User: What is the target?

Model: It is a cyclic nucleotide-binding domain-containing protein from an unclassified Candidatus Riflebacteria, possibly just one domain of the full protein.

User: Where does a binder sit on it? Mine is an 87-residue minibinder with four helices.

Target sequence: MLSGVCLFNGLDPEMLNSAAGYMETAHFKAGETIFKEGDAGDEMLILASGKVEILQILVMRDEDQDFAEKDKTLIVLDAETLPVFGEMALLESSPRTATVKALSDCLTWKILRDRFTEFCLKHPAGGVIAMKNLAALISTRLRKANKDVLKLTTALSIVLKR

Starting binder: SEEEEEELEEKKRELVDESVEFLRAYLELGPAVAPSFISRLKRRFGGYAEDPRFREVARDVVEVLEEFDNEGSRFLAAILRIFFNLR

The predicted pose of the binder on its target:
């Protein structure tokens, strides 16, 4: 249910129903690529059922030859928390920064940037709430990343003592 | 020997320093930091990629990086596993 999605936290039921009209469903089979690093991205997705993995394609090059490409799973997302991914597409037109693949059969809800903009213009009060939630999500992810780097610096210092 | 042990400790410190710098730069630049970092790895640590004692150091660094649920940390660990041929 969309009420569990952090982007829509604080929207009353009528507004949630309206927001649902701006979204589409999409299904992916296990093993299917949802989007690839470098693809043009204009939609955000919410994982409603299943599991996905976020990958980075790593290419290491010699002066004379390419290093073999290897996919490395960075993060696994589970629908239990109704996670969002690809959210930066709602704010800017930029290539996808990672590859996302279905680990299981997946159901997603998706919203195109233009549709999100249309929602915000049609429903300014709801749009303000959704935009504040998006900013909070990004802020929380950034704060966690900063905190992790401080902890990693300390943990790596212990390696020096070994 | 004492000279070999001191050299290993200095290179260990260098790897940790480069790792911390990667993590900080990743916050601002994301995956775009990787090409310059990989270039520096080849230049500064290429002679150590097959040294068993240094590969053990690299493994220790990777294990710390992998304990965190952090995108930059996991990405760096992947780079180091490939560069030092770790399993």
């Amino acid at each position: 249910m969309l009420s569990g999605v952090c982007l829509f936290n604080g929207l009353d039921p009528e507004m949630l129903n309206s927001a649902a009209g701006y979204m589409e469903t999409a299904h992916f089979k296990a093993g299917e690529t949802i989007f690839k690093e470098g693809d043009a991205g204009d939609e955000m997705l919410i994982l409603a059922s299943g599991k996905v993995e976020i990958l980075q394609i790593l290419v290491m090059r010699d002066e004379d030859q390419d290093f073999a490409e290897k996919d490395k799973t960075l993060i696994v997302l589970d629908a239990e928390t109704l996670p969002v991914f690809g959210e930066m597409a709602l704010l800017e037109s930029s290539p996808r920064t990672a590859t996302v693949k279905a680990l299981s059969d997946c159901l997603t809800w998706k919203i195109l940037r233009d549709r999100f903009t249309e929602f915000c213009l049609k429903h300014p009060a709801g749009g303000v709430i959704a935009m504040k939630n998006l900013a909070a999500l990004i802020s929380t992810r950034l704060r966690k990343a900063n905190k992790d780097v401080l902890k990693l610096t300390t943990a790596l210092s212990i390696v020096l003592k070994r | 020997s004492e000279e070999e042990e001191e050299e290993l400790e200095e290179k260990k410190r260098e790897l940790v320093d480069e790792s911390v710098e990667f993590l900080r730069a990743y916050l601002e630049l994301g995956p775009a930091v990787a090409p310059s970092f990989i270039s520096r790895l080849k230049r500064r640590f290429g002679g150590y990629a097959e040294d068993p004692r240094f590969r053990e150091v690299a493994r220790d660094v990777v294990e710390v990086l992998e304990e965190f649920d952090n995108e930059g940390s996991r990405f760096l660990a992947a780079i180091l596993r490939i560069f030092f041929n770790l399993r």

Model: The site has two parts: a target helix bearing A145, V149, L152, L156 and L160, and target strands bearing Q56, L58, M60 and L74. Binder helices 1 and 3 lie against the former, and helices 2 and 4 reach the latter. All structures and binding effects here are computed estimates that experiments would have to confirm.

User: What does N70Y do?

Model: Binder N70, in the loop before helix 4, hydrogen-bonds to target D148 and rests against it. With tyrosine, predicted affinity is higher, and this mutant becomes the current lead. The ring lies across target A145, D148 and V149. Covering that partly nonpolar surface probably outweighs losing the hydrogen bonds from binder N70 and D69.

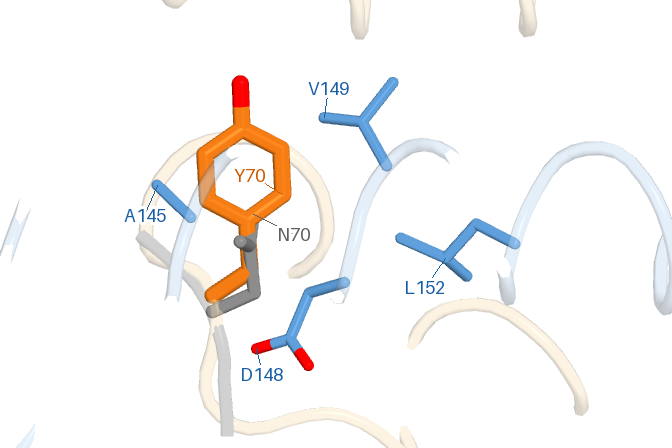
N70Y beside target A145, D148, V149 and L152, with the old side chain gray, the new one orange and target residues blue. Here and below, any dashes link polar atoms that lie close in one sampled model; some don't hold up in repeat predictions, and the text doesn't count them.

User: And P35R, in helix 2?

Model: Binder P35 has no steady contact with the target. Predicted affinity is essentially unchanged, so the mutation is not kept. The arginine only grazes target R61, which is also positive and so offers little attraction.

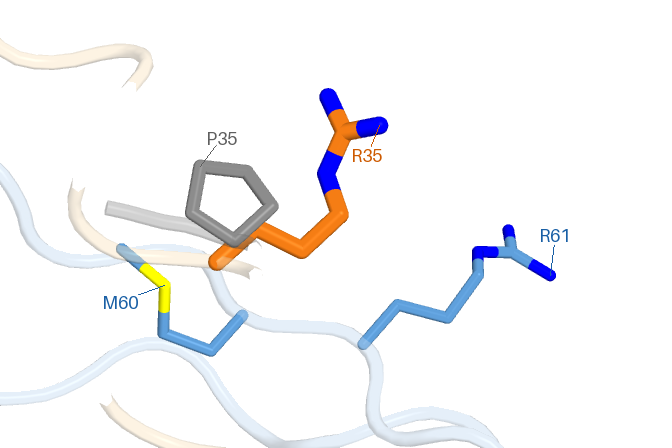
P35R with target M60 and R61.

User: What about E66A?

Model: Binder E66, in helix 3, also lacks a lasting target contact. The mutant has about the same predicted affinity, and the current lead stays. Alanine makes no steady contact either, suggesting that this side chain matters little to the interface.

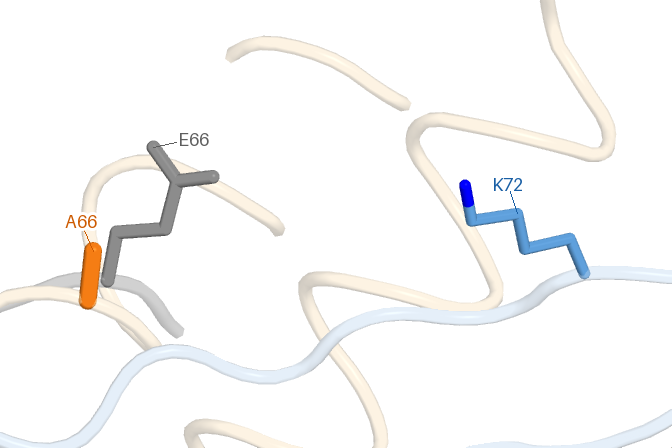
E66A with target K72.

User: How does E71M fare?

Model: Binder E71, at the start of helix 4, leans on target L74. Methionine gives higher predicted affinity and joins N70Y in the current lead. It touches both target L74 and I75, while binder Y26 gains a hydrogen bond to target Q56. A flexible, nonpolar chain plausibly suits these greasy strand residues better than a carboxylate, which is costly to strip of water.

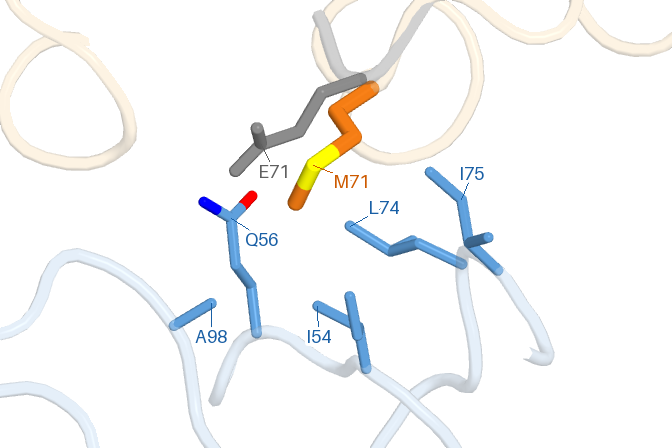
E71M among target I54, Q56, L74, I75 and A98.

User: Suppose we combine E9V+L27K+S73D.

Model: In binder helix 1, E9 brushes target L160 and L27 sits against target A145 and V149. Binder S73, in helix 4, touches target L152. Predicted affinity is far lower, and the mutant is discarded. No reliable bound arrangement emerges, so its contacts are unknown. Placing lysine and aspartate against nonpolar surface could be costly, but no single mutation can be blamed.

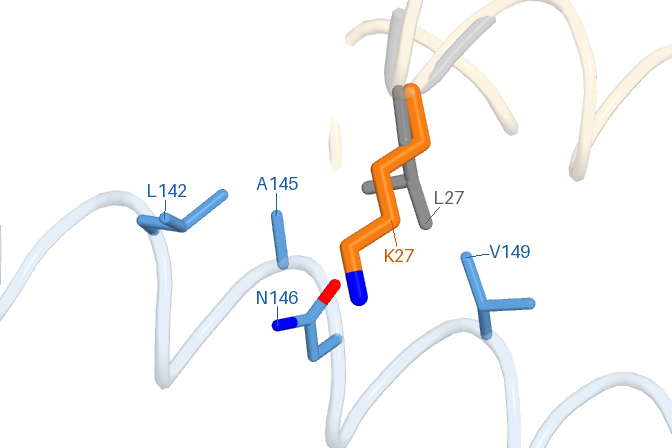
L27K, with the mutant laid onto the earlier design's pose, near target A145, N146 and V149.

User: And R24E+S73D+F75I?

Model: Binder R24, in helix 1, just reaches target V149 and T153. Binder S73 meets target L152, and binder F75, in helix 4, rests on target Q56 and L58. This mutant is set aside with much lower predicted affinity, and its placement on the target is uncertain too. Both triple mutants contain S73D, which would put a negative charge beside target L152 and near D148. That makes it a suspect, although the other mutations could be responsible.

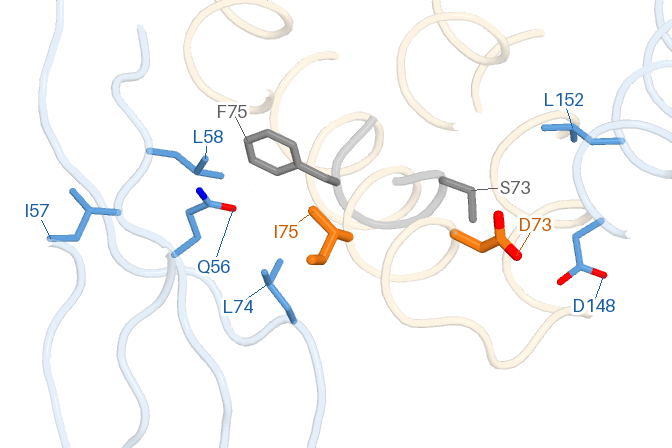
F75I and S73D with target Q56, L58, L74, D148 and L152.

User: What happens with P31L+S39N+I79Y?

Model: In binder helix 2, P31 touches target E37, Q56 and T97, while S39 has no regular partner. Binder I79, in helix 4, contacts target L58. Predicted affinity is higher, and all three mutations enter the current lead.

Binder Y79 hydrogen-bonds to target Q56 and lies against target L58 and L74, whereas binder L31 only skims the surface and N39 makes no steady contact. Elsewhere, binder Y26 lets go of target Q56, binder K42 meets target F67, and binder M71 trades target L74 for L77 and L82. Tyrosine seems the likeliest contributor, with a ring for the leucines and a hydroxyl for the glutamine, but no mutant isolates it.

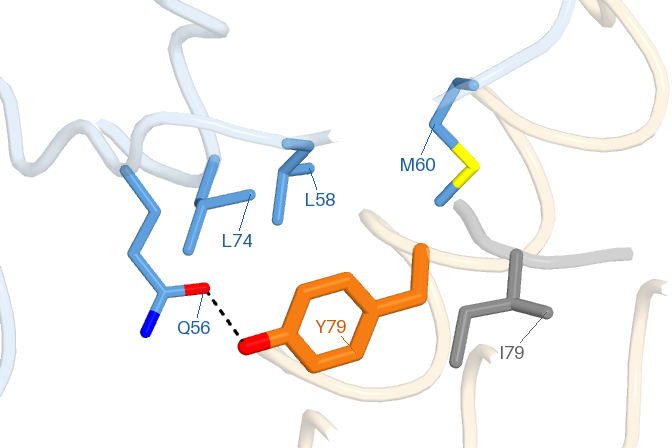
I79Y with target Q56, L58, M60 and L74.

User: What about R13L?

Model: Binder R13, in helix 1, lies against target L160. With leucine, predicted affinity is much lower, so arginine stays. Leucine still touches target L160, so the local contact does not explain the drop. Farther away, binder I38, K42 and M71 lose target M60, F67 and L77 respectively, which may reflect a shift of the whole binder.

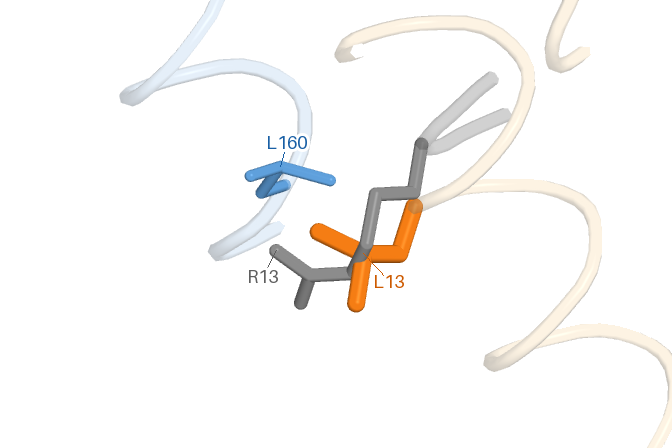
R13L beside target L160.

User: Does D60E change anything?

Model: Binder D60, in helix 3, forms a salt bridge with target R162. Predicted affinity holds about level, and aspartate is retained. The longer glutamate rests on target V159 instead of making that bridge, so either the exchange is roughly even or neither contact contributes much.

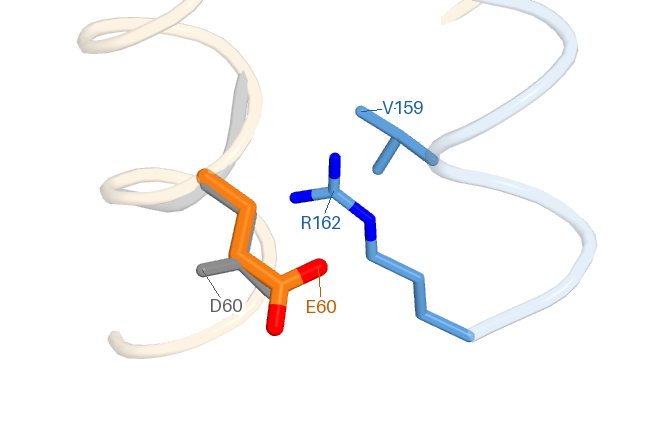
D60E with target V159 and R162.

User: And K42I?

Model: Binder K42, in helix 2, lies against target F67. The mutant's predicted affinity is far lower, and it is not carried forward. Isoleucine merely brushes target R61, and binder I38 loses target M60. Lysine's long, flexible chain can probably reach the aromatic ring where a shorter, branched one cannot.

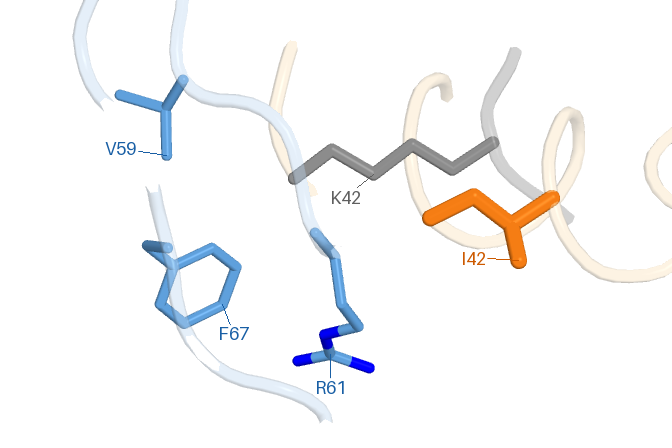
K42I with target V59, R61 and F67.

User: How about R13E+S36A+V57F?

Model: Binder R13 contacts target L160, while binder S36 in helix 2 and V57 in helix 3 have no steady target partners. There is little change in predicted affinity, so the current lead stands. Binder E13 still touches target L160, A36 stays out of contact, and F57 reaches target V159 and L160. Binder E50 gains a salt bridge to target R61, while binder D69 loses one to target K144.

Gains and losses may cancel. Given R13L, position 13 may prefer a polar side chain of either charge, though the accompanying mutations could hide a cost.

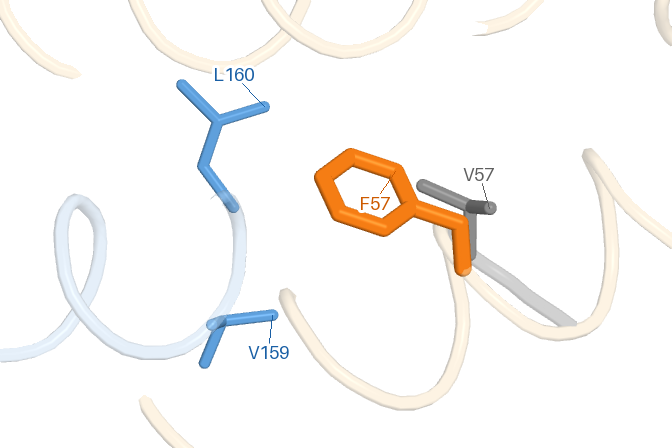
V57F beside target V159 and L160.

User: What does R24Y do?

Model: Binder R24 has only glancing contact with target V149 and T153. Tyrosine leaves predicted affinity far lower and is not adopted. The ring does settle on target V149, but binder I38, K42 and M71 again lose target M60, F67 and L77. Accommodating it may nudge the binder away from more useful contacts.

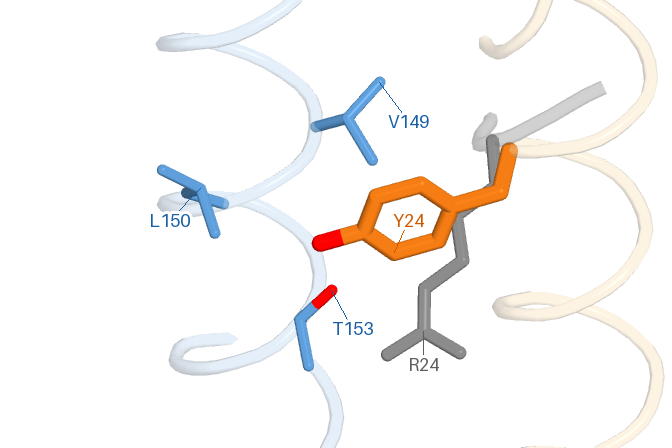
R24Y with target V149, L150 and T153.

User: And Y70P?

Model: Binder Y70 covers target A145, D148 and V149. Predicted affinity is much lower with proline, so tyrosine remains. Proline touches only target D148, and neighboring binder D69 loses its salt bridge to target K144. The likely cost is the uncovered nonpolar patch, perhaps compounded by proline constraining the loop.

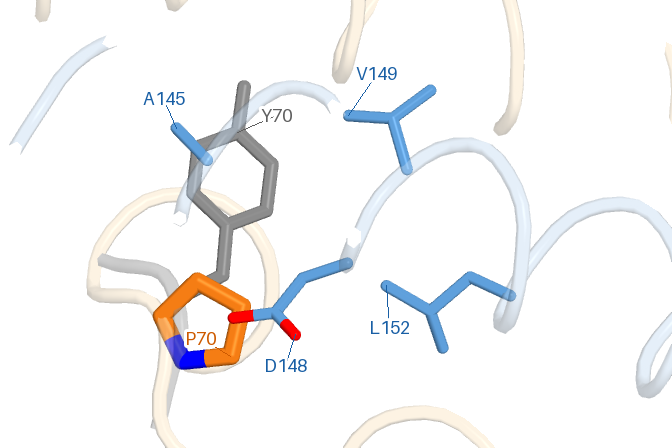
Y70P with target A145, D148, V149 and L152.

User: What comes of P35R+A49R+F75I?

Model: In binder helix 2, P35 has no steady contact and A49 grazes target R61. Binder F75 now nestles against target I54, L74 and I75. The combination has far lower predicted affinity and is dropped.

Binder R35 finds no steady partner and R49 forms a salt bridge with target D62, but binder I75 retains only target L74. Binder M71 also loses target L77 and L82. Since P35R alone was neutral in an earlier lead, losing the broad phenylalanine ring is a plausible cause, though A49R cannot be excluded.

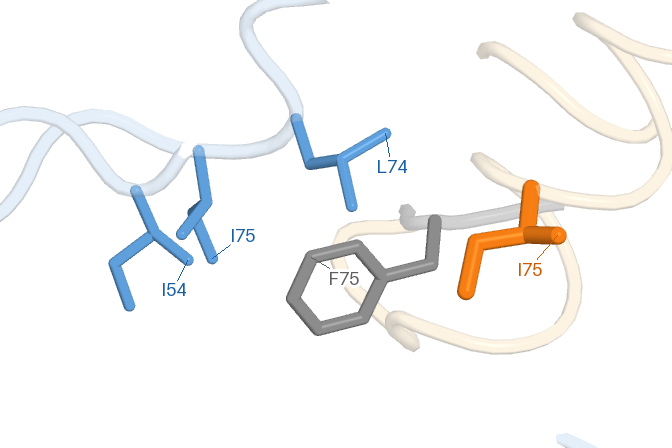
F75I with target I54, L74 and I75.

User: What about I38V?

Model: Binder I38, in helix 2, rests on target M60. Valine makes predicted affinity much lower, so isoleucine is kept. Valine has no steady target contact, and binder K42 and D69 lose target F67 and K144. Being one carbon shorter apparently leaves it out of reach of the methionine.

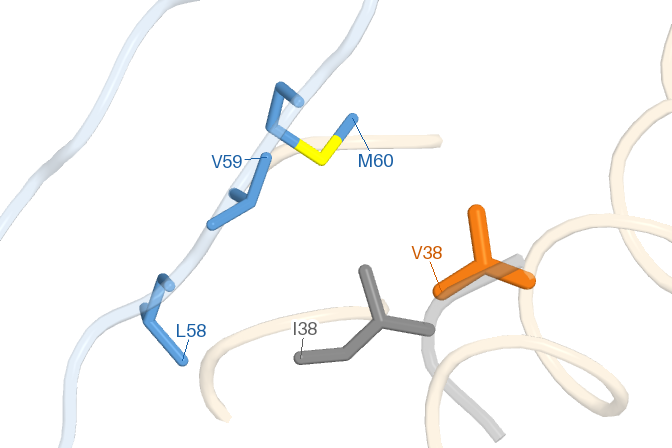
I38V with target L58, V59 and M60.

User: And Y70H?

Model: This replaces the binder tyrosine spanning target A145, D148 and V149. Here predicted affinity is far lower, and the current lead is unchanged. Histidine contacts target D148 and L152 but misses A145 and V149, and the salt bridge from binder D69 disappears. Asparagine, proline and histidine all miss that pair, suggesting that tyrosine's reach matters more than simply having a ring.

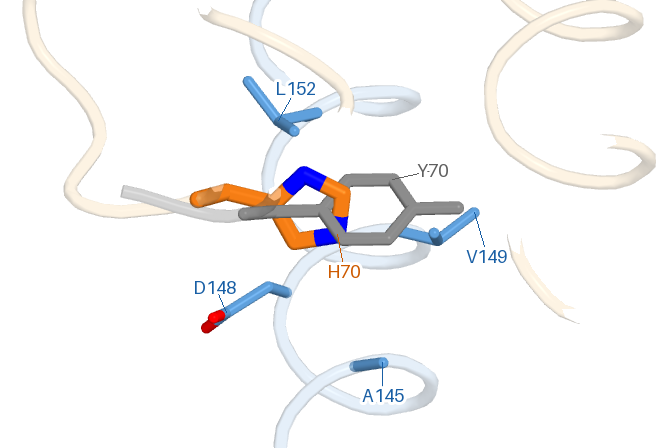
Y70H with target A145, D148, V149 and L152.

User: Which design is best overall?

Model: It is the one carrying P31L+S39N+N70Y+E71M+I79Y. Its predicted affinity is far higher than the starting binder's, and its interface is modelled with confidence.

Final binder: SEEEEEELEEKKRELVDESVEFLRAYLELGLAVAPSFINRLKRRFGGYAEDPRFREVARDVVEVLEEFDYMGSRFLAAYLRIFFNLR

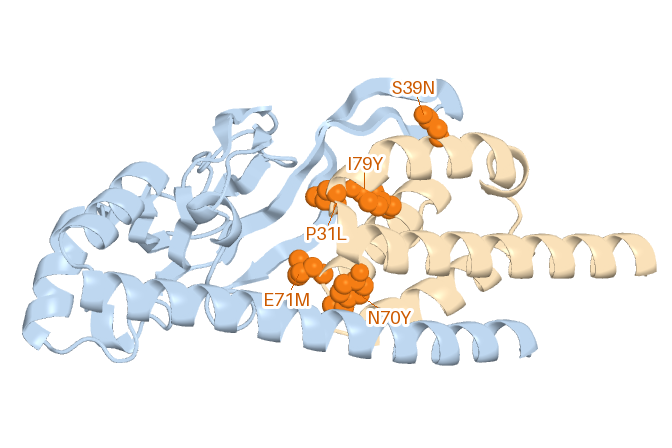
The whole final complex, with the target pale blue, the binder pale orange and side chains that differ from the start as orange spheres.

User: So what does this target want from a binder?

Model: The predictions favor nonpolar coverage of both parts of the site. Along the target helix, binder V16, V20, L23, L27, V61, V64 and F68 form a hydrophobic face, though none was varied alone. Binder position 70 favors tyrosine, which reaches target A145 and V149.

On the strand side, they favor a flexible nonpolar chain at binder 71, isoleucine at binder 38 for target M60, and lysine's long chain at binder 42 for target F67. Aromatic rings at binder 75 and 79 also look useful, the latter with a hydroxyl for target Q56, although that evidence comes from combined mutations. Binder positions 35, 60 and 66 tolerate the substitutions tried.

The predictions argue against shortening side chains at binder 38, 42 and 70 and, less certainly, against charges at binder 27 and 73. Extra hydrophobicity is not enough by itself: leucine at binder 13 and tyrosine at binder 24 both touch the target, yet predicted affinity is much lower and contacts elsewhere are lost.